# Fitting a minibinder to a Yersinia helix-turn-helix regulator

A tyrosine stands out from one helix of this target, a helix-turn-helix transcriptional regulator from Yersinia, offering both an aromatic face and a hydroxyl for hydrogen bonding. Our starting point is an 81-residue helical minibinder. All structures and binding effects here are computed, not measured, and may be mistaken.

Target sequence, possibly one domain of the protein: MKRQFKEKTVLSAFPEIREWISNKIENGNRVVTSDVVSISGYSRSYFLREFDYHHQISVSKYIKRERLYHALNKVLELKNSNTTLKEISITLGFPSQSSFSRAFKSYFGVSPSKYVLINALMDY

Starting binder: SEEEFVERVEKIIKKQARKVNNPKADEVYDEVARIVRENAGSLEEVLKQLRELQKEHKKFKDHVQLIMTNAYRVWSEIQAQ

Structure prediction before any mutation:
């Protein structure tokens, strides 16, 4: 009974929190776990536990995943803008281009450069 | 071979599904796997069907785009053998 009411309360907040994270990433703003806990209005231990329970992933891994998936679209801009891979890396909150490229390749199986190349070939 | 193409792409799909760990994404990945299996004779047809799936599942557009990229890569590697 008590847990059901808490789950409904925090559960109803999760869509807004996820959208907040997405907007921060899109705008190039720094977002870390403490930021998310702060805007949630819940205690750290409660929020982290409930987030992990309902999403089956920690808040920190969720943020990293969202950054990497947002990066898939952003790196395609390399051919059509004055944007560089370094600028994309920094905008997405990675400490360096090399750390971004390693994470991208590790998560997706292809480097950012290869991703861009293949997508250009597929459009031809 | 078609069997090699399907096997390699399905392995990639499973790996991404485990990393994403989202029941709604799993539904999309199941459809991706079906499209790959059913159209394995033509990379062009696989990509065409996946683009249509992207229109149906806009929230997972980038997830599908990643599989399209890997399917293209795998196909190219097999053809170069």
């Amino acid at each position: 009974m008590k847990r059901q009411f808490k789950e409904k309360t925090v559960l109803s907040a999760f869509p807004e929190i996820r959208e907040w994270i997405s907007n921060k990433i899109e705008n190039g703003n720094r977002v870390v776990t403490s930021d998310v806990v702060s805007i949630s209005g819940y205690s750290r231990s409660y929020f982290l536990r409930e987030f992990d329970y309902h999403h089956q992933i920690s808040v920190s891994k969720y943020i990293k995943r969202e950054r990497l998936y947002h990066a898939l679209n952003k790196v395609l801009e390399l051919k059509n803008s004055n944007t560089t891979l370094k600028e994309i890396s920094i905008t997405l909150g990675f400490p360096s281009q090399s750390s971004f490229s390693r994470a991208f390749k590790s998560y997706f199986g292809v480097s950012p450069s290869k991703y861009v190349l293949i997508n250009a070939l597929m459009d031809y | 071979s078609e069997e090699e193409f399907v096997e390699r792409v399905e392995k990639i799909i499973k790996k991404q599904a485990r990393k994403v760990n989202n029941p709604k994404a799993d539904e999309v990945y199941d459809e991706v796997a079906r499209i790959v299996r059913e159209n394995a004779g033509s990379l062009e047809e696989v990509l065409k069907q996946l683009r249509e799936l992207q229109k149906e599942h806009k929230k997972f557009k980038d997830h599908v785009q990643l599989i399209m990229t890997n399917a293209y890569r795998v196909w190219s590697e097999i053809q170069a053998q």

That tyrosine is the target's Tyr69. Substitutions are always in the binder, and each mutant is built on and compared with the template, the best design so far.

## Helix 4 and its surroundings

What happens with arginine 51 to histidine, aspartate 62 to glutamate and threonine 69 to arginine? Arg51 hydrogen-bonds to the target's Met122 backbone, and Asp62 rests on its Leu72. Thr69 sits against target Tyr115 and Ile118 and bonds to Asn119.

Prediction: computed binding drops sharply. No reliable pose emerges. Arginine may be too long for threonine's niche, but the substitutions cannot be separated.

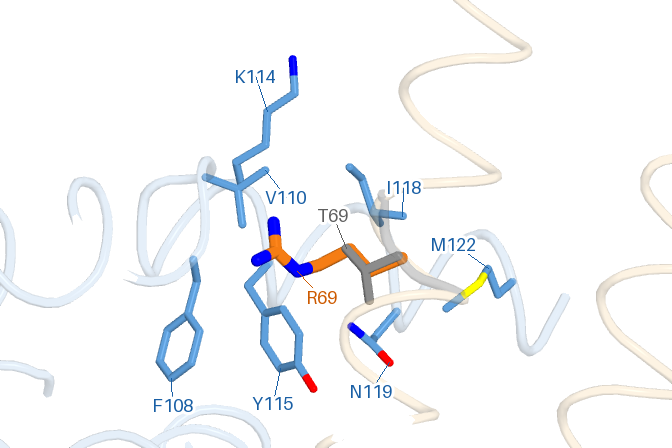
Threonine 69 to arginine, overlaid on the earlier pose near target Tyr115, Ile118 and Asn119, with the old side chain gray, the new one orange and target residues blue. Dashes in these pictures mark polar contacts in a single prediction; the discussion ignores those that don't recur across predictions.

How do glutamine 65 to phenylalanine and leucine 66 to tyrosine fare? Gln65 bonds to target Asn119, while Leu66 nestles among target Leu72, Phe108 and Tyr115.

Prediction: the mutant ranks lower. The binder docks differently, with Phe65 against target Phe108, Val110, Tyr115 and Ile118, and Tyr66 over by Met122 and Asp123. The rings may not fit the original arrangement.

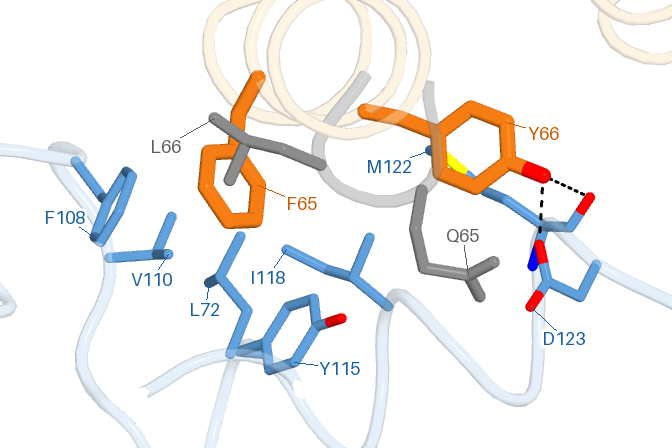
Glutamine 65 to phenylalanine and leucine 66 to tyrosine, with target Leu72, Phe108, Tyr115 and Met122.

## The loops and helices 2 and 3

What about asparagine 22 to aspartate and lysine 59 to glutamine? Neither loop residue touches the target consistently.

Prediction: computed binding goes up, and this becomes the template. The new residues make no steady contact either, so contacts do not explain the gain. Both make the binder more negative, which might suit the target's basic residues.

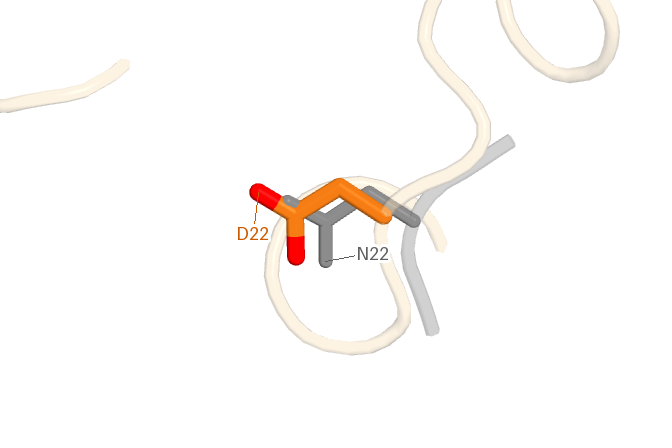
Asparagine 22 to aspartate, with no target residue close enough to draw.

What follows from tyrosine 29 to valine and leucine 47 to isoleucine? Tyr29 grazes target Tyr69, and Leu47 leans on target Met122.

Prediction: the calculation disfavors the pair. Ile47 keeps Met122, but Val29 falls short of the target, and the binder's Gln16, Val20 and His63 all lose Tyr69. Contacts gained elsewhere apparently do not compensate.

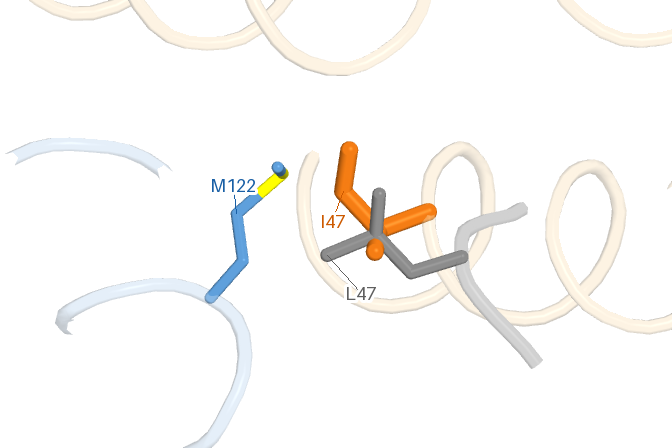
Leucine 47 to isoleucine beside target Met122.

## Along helices 4 and 1

How does aspartate 62 to glutamate do alongside threonine 69 to asparagine? The originals touch target Leu72 and the Tyr115, Ile118 and Asn119 cluster, respectively.

Prediction: the mutant ranks far lower. It has no dependable pose. Asparagine lacks threonine's methyl group for packing, but Glu62 accompanies both replacements of Thr69, so either position could be responsible.

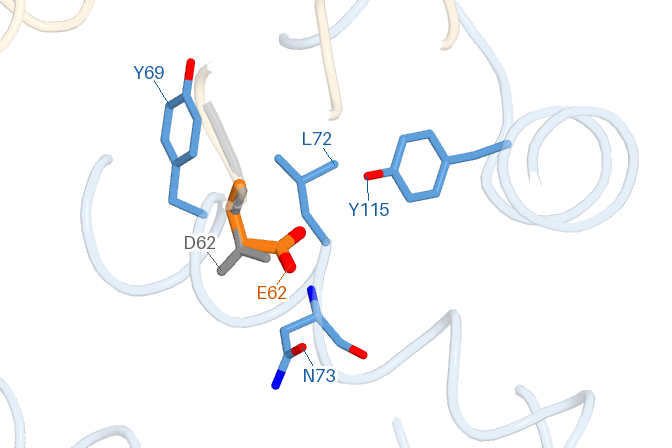
Aspartate 62 to glutamate, overlaid on the earlier pose near target Tyr69, Leu72 and Asn73.

What do glutamine 16 to phenylalanine and methionine 68 to phenylalanine do? Gln16 bonds to the target's Tyr69 and its Tyr107 backbone, and Met68 lies against its Met122.

Prediction: computed binding goes down. Phe16 meets target Phe108, and Phe68 covers Ile118 and Met122. The added packing may not repay glutamine's lost hydrogen bonds, and binder residues 47 and 51 also let go of Met122.

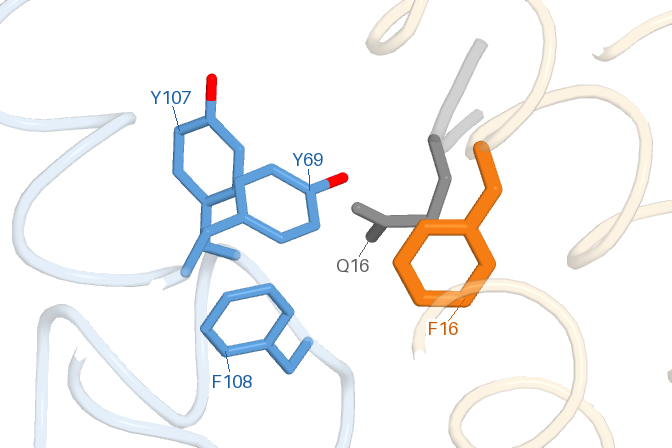
Glutamine 16 to phenylalanine near target Tyr69, Tyr107 and Phe108.

Where do glutamine 16 to tyrosine, tyrosine 29 to tryptophan and tyrosine 72 to leucine lead? Gln16 makes the bonds just described, Tyr29 brushes target Tyr69, and Tyr72 spans target Ile118, Leu121 and Met122.

Prediction: the calculation strongly disfavors them. The binder finds no convincing placement. Leucine may cover that hydrophobic patch too sparsely, though the larger rings could also interfere.

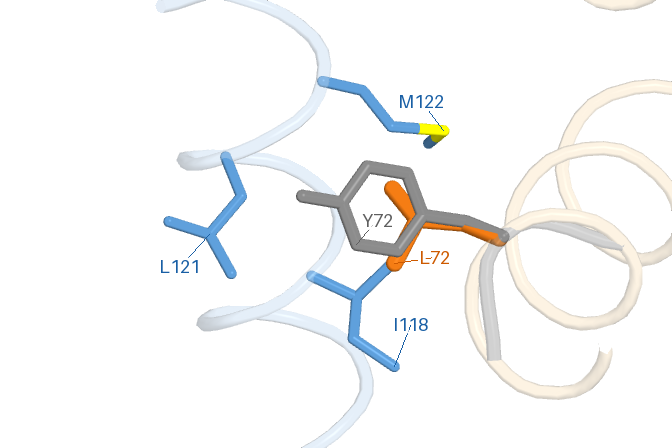
Tyrosine 72 to leucine, overlaid on the earlier pose with target Ile118, Leu121 and Met122.

And lysine 19 to tyrosine with histidine 63 to tyrosine? Lys19 lies along target Tyr107 and bonds to its backbone, while His63 contacts target Tyr69.

Prediction: computed binding falls steeply. Both rings retain the packing partners, but the hydrogen bonds from binder positions 19 and 16 vanish. The extra bulk may push these polar groups out of reach.

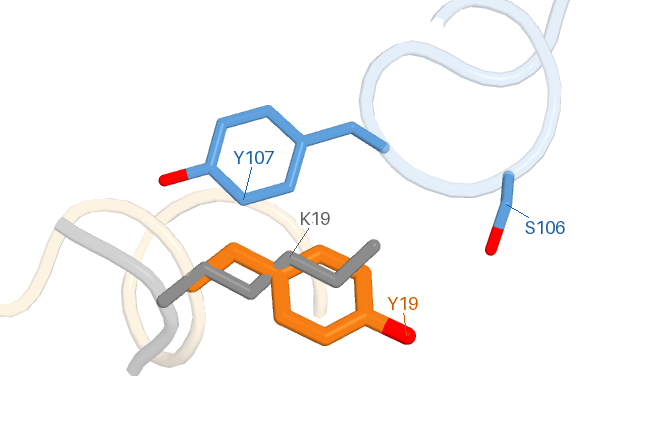
Lysine 19 to tyrosine beside target Ser106 and Tyr107.

## The target's Phe108 loop and the flanks

What does asparagine 70 to histidine do alone? In the template, Asn70 only skims target Phe108 and Val110.

Prediction: the mutant ranks higher and becomes the template. His70 bonds to the target's Phe108 backbone and settles against Gly109 and Val110. Its ring probably suits this loop by combining a hydrogen-bond donor with a flat packing surface.

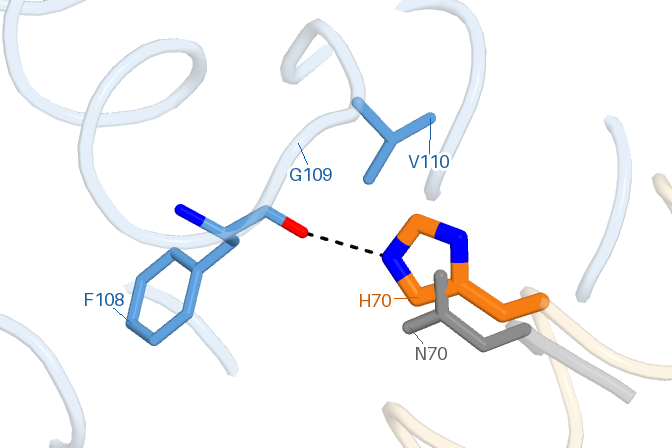
Asparagine 70 to histidine against target Phe108, Gly109 and Val110.

How about valine 20 to leucine with glutamine 65 to arginine? Val20 touches target Tyr69, and its backbone bonds to target Arg65. The binder's Gln65 bonds to target Asn119.

Prediction: the calculation favors the pair, and both are carried forward. Leu20 adds packing on target Arg65. The binder's new Arg65 keeps Asn119 and forms a salt bridge with target Asp123. Longer reach plausibly helps at either position.

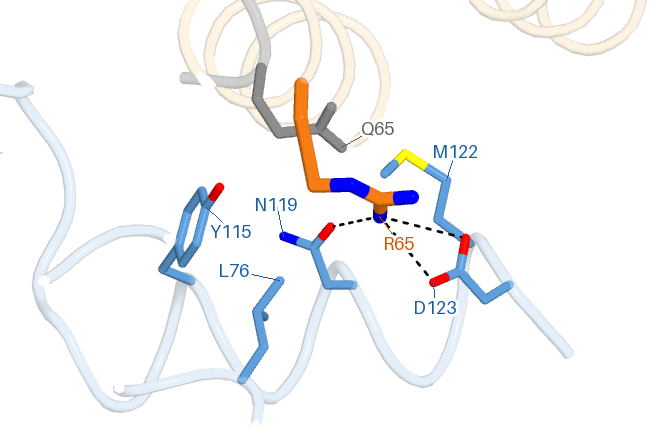
Glutamine 65 to arginine near target Asn119 and Asp123.

What comes of lysine 19 to leucine and glutamate 77 to glutamine? Lys19 packs against target Tyr107 and bonds to the Ser106 and Tyr107 backbones. Glu77 hardly reaches target Lys114.

Prediction: computed binding is essentially unchanged, so the template stays. Leu19 keeps only the packing, and Gln77 makes no lasting contact. Lysine's hydrogen bonds therefore look dispensable here.

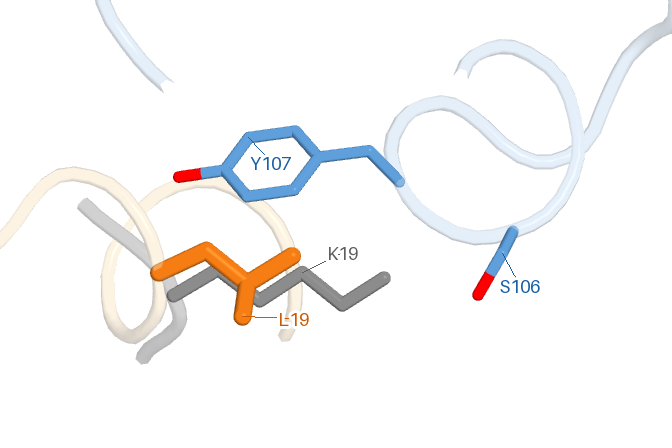
Lysine 19 to leucine beside target Ser106 and Tyr107.

## The hydrophobic surfaces

What is the effect of leucine 47 to phenylalanine, histidine 63 to leucine and leucine 66 to glutamine? The originals contact, in turn, target Met122, Tyr69, and the pocket of Leu72, Phe108 and Tyr115.

Prediction: this mutant ranks much lower. Each replacement keeps those neighbors, and Gln66 even bonds to the Phe108 backbone. Burying a polar amide there may be costly, though binder residues 19, 20 and 51 also lose hydrogen bonds.

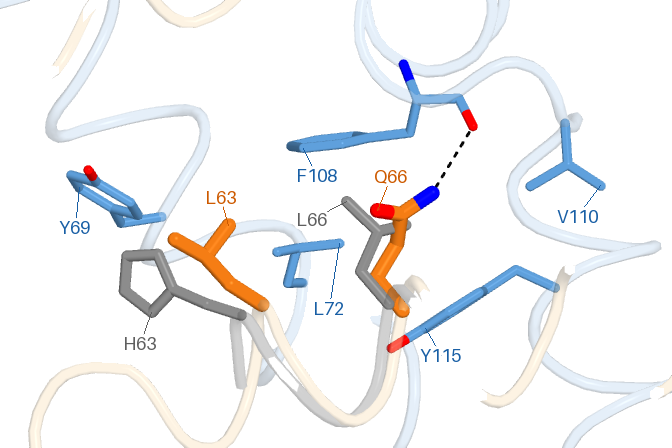
Leucine 66 to glutamine and histidine 63 to leucine among target Tyr69, Leu72, Phe108 and Tyr115.

What if we combine asparagine 21 to serine with tyrosine 72 to glutamine? Asn21 just brushes target Gln56, while Tyr72 covers target Ile118, Leu121 and Met122.

Prediction: computed binding goes down heavily. No trustworthy pose remains. Both mutants lacking Tyr72 behave this way, suggesting that the patch needs a broad ring, although neither isolates it.

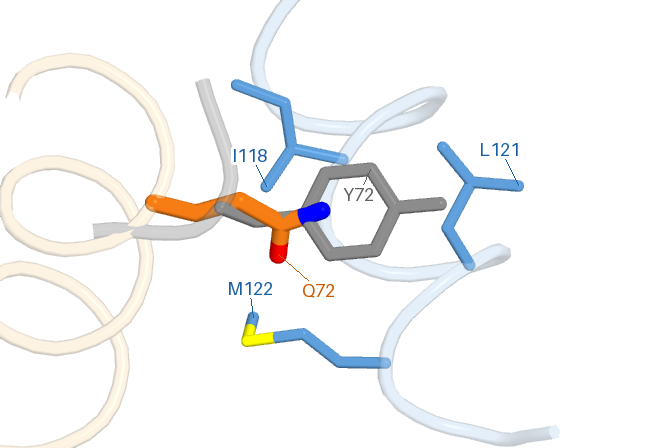
Tyrosine 72 to glutamine, with target Ile118, Leu121 and Met122.

## Around the target's Arg65 and Tyr69

How do leucine 20 to glutamate, arginine 51 to histidine and glutamate 77 to serine perform? Leu20 rests on target Arg65 and Tyr69, Arg51 bonds to the target's Met122 backbone, and Glu77 grazes its Lys114.

Prediction: the trio is favored and becomes the template. Glu20 keeps leucine's contacts, reaches target Tyr107 and hydrogen-bonds to Tyr69. His51 meets target Tyr124, while Ser77 has no steady partner. The binder's Asp22 now forms a salt bridge with target Arg65, though its own Arg65 loses the one to Asp123. Acidic residues near the target's arginine may explain the gain.

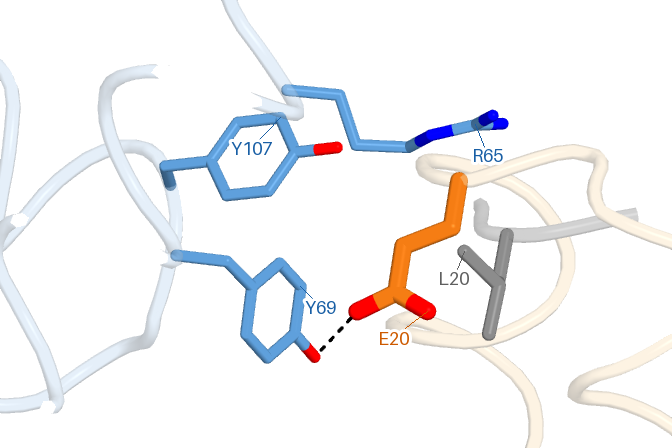
Leucine 20 to glutamate among target Arg65, Tyr69 and Tyr107.

What does glutamate 20 to glutamine do by itself? It swaps the carboxylate bonded to target Tyr69 for a similarly sized amide.

Prediction: computed binding declines. Gln20 retains only the backbone bond to target Arg65. The binder's Asp22 loses its salt bridge, and Tyr29 its bond to Tyr69. The negative charge seems to organize this corner.

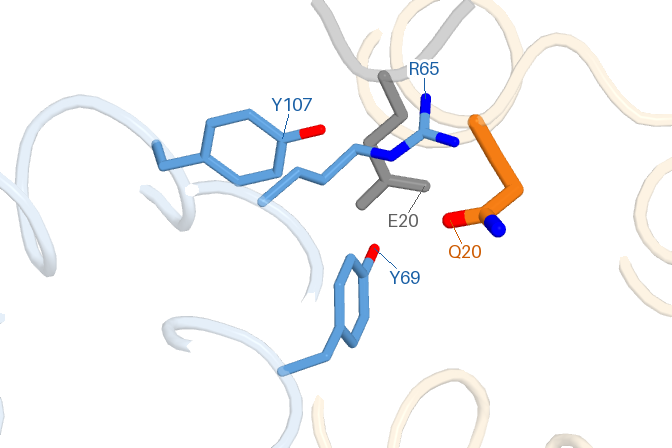
Glutamate 20 to glutamine with target Arg65, Tyr69 and Tyr107.

And glutamine 16 to tryptophan with glutamate 20 to alanine? Gln16 bonds to the target's Tyr107 backbone, and Glu20 engages its Arg65, Tyr69 and Tyr107.

Prediction: the mutant ranks far below the template. Trp16 lies against target Tyr107 and Phe108, but Ala20 scarcely touches Arg65, and Asp22 again loses its bridge. Removing the carboxylate probably contributes, as may tryptophan's bulk.

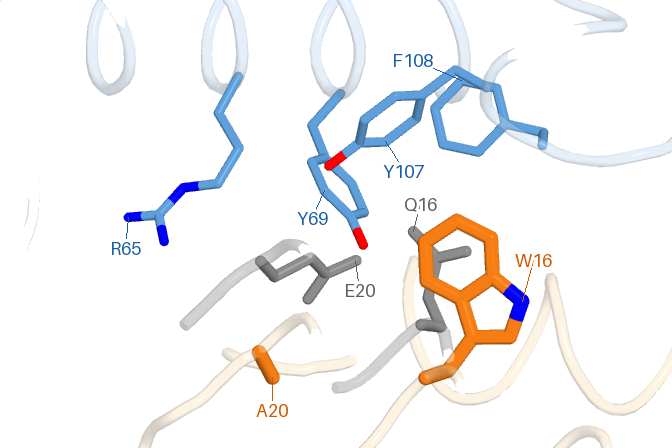
Glutamine 16 to tryptophan and glutamate 20 to alanine near target Arg65, Tyr69, Tyr107 and Phe108.

## From the Phe108 pocket to the target's tail

What results from lysine 19 to arginine, histidine 51 to glutamine and leucine 66 to tyrosine? Lys19 holds target Ser106 and Tyr107, His51 touches target Tyr124, and Leu66 contacts target Leu72 and Phe108.

Prediction: the calculation heavily disfavors them. Arg19 keeps only Tyr107, Gln51 loses its partner, and the binder's Gln16 and Asn21 lose hydrogen bonds. Tyr66 stays in the pocket but may crowd it.

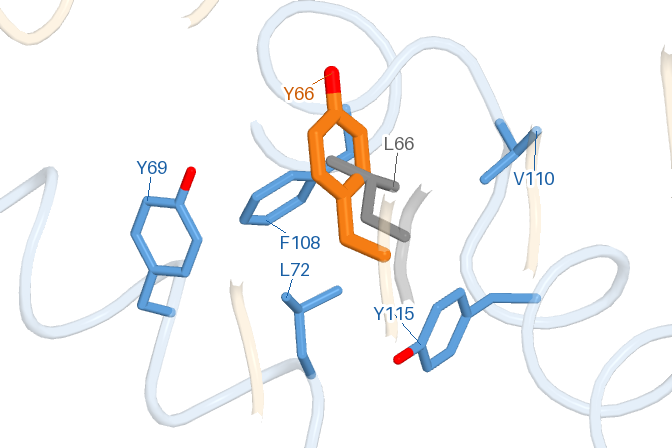
Leucine 66 to tyrosine near target Leu72, Phe108 and Tyr115.

What about leucine 47 to lysine? Leu47 sits against target Met122 and Tyr124.

Prediction: the mutant ranks about level, and the template is retained. Lys47 still packs on Tyr124 and bonds to the Met122 backbone. This edge position apparently accepts a long charged chain.

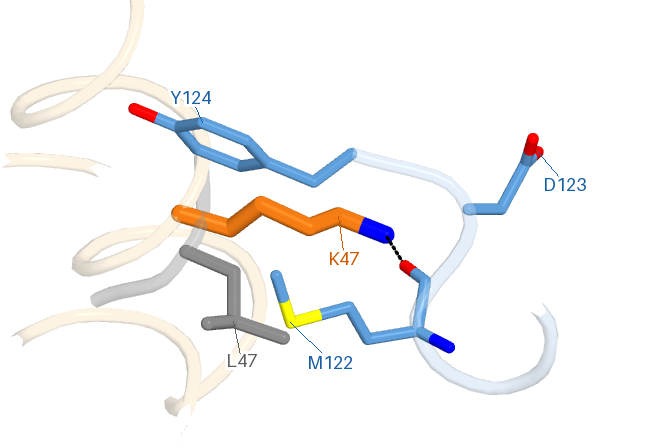
Leucine 47 to lysine beside target Met122, Asp123 and Tyr124.

## What this target wants

The best design carries Glu20, Asp22, His51, Gln59, Arg65, His70 and Ser77. Its computed binding is far above the starting design's, and its modelled interface is confident.

Final binder: SEEEFVERVEKIIKKQARKENDPKADEVYDEVARIVRENAGSLEEVLKQLHELQKEHKQFKDHVRLIMTHAYRVWSSIQAQ

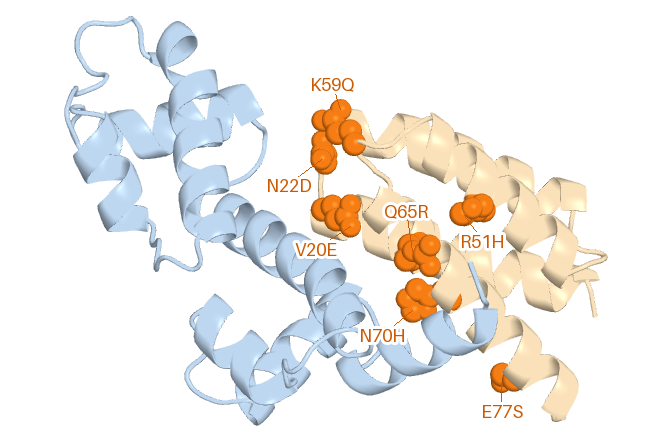
The final complex, with the target pale blue, the binder pale orange and the substituted side chains as orange spheres.

The predictions favor a helix 4 that covers the target's hydrophobic surfaces: Leu66 against Leu72 and Phe108, compact Thr69 against Tyr115 and Ile118, and aromatic Tyr72 across Ile118, Leu121 and Met122. Around these, they favor polar partners: His70 for the Phe108 backbone, the binder's Arg65 for Asn119, and acidic Glu20 and Asp22 beside the target's Arg65 and Tyr69. His70 and Glu20 have the clearest support, from single substitutions.

Position 47 tolerates lysine, and position 19 appears to accept leucine. On evidence from combined substitutions, the predictions advise against aromatics at 16, tyrosine or glutamine at 66, removing the ring at 72, and changing Asp62 and Thr69 together. They also disfavor neutralizing Glu20, even with a side chain of nearly the same shape.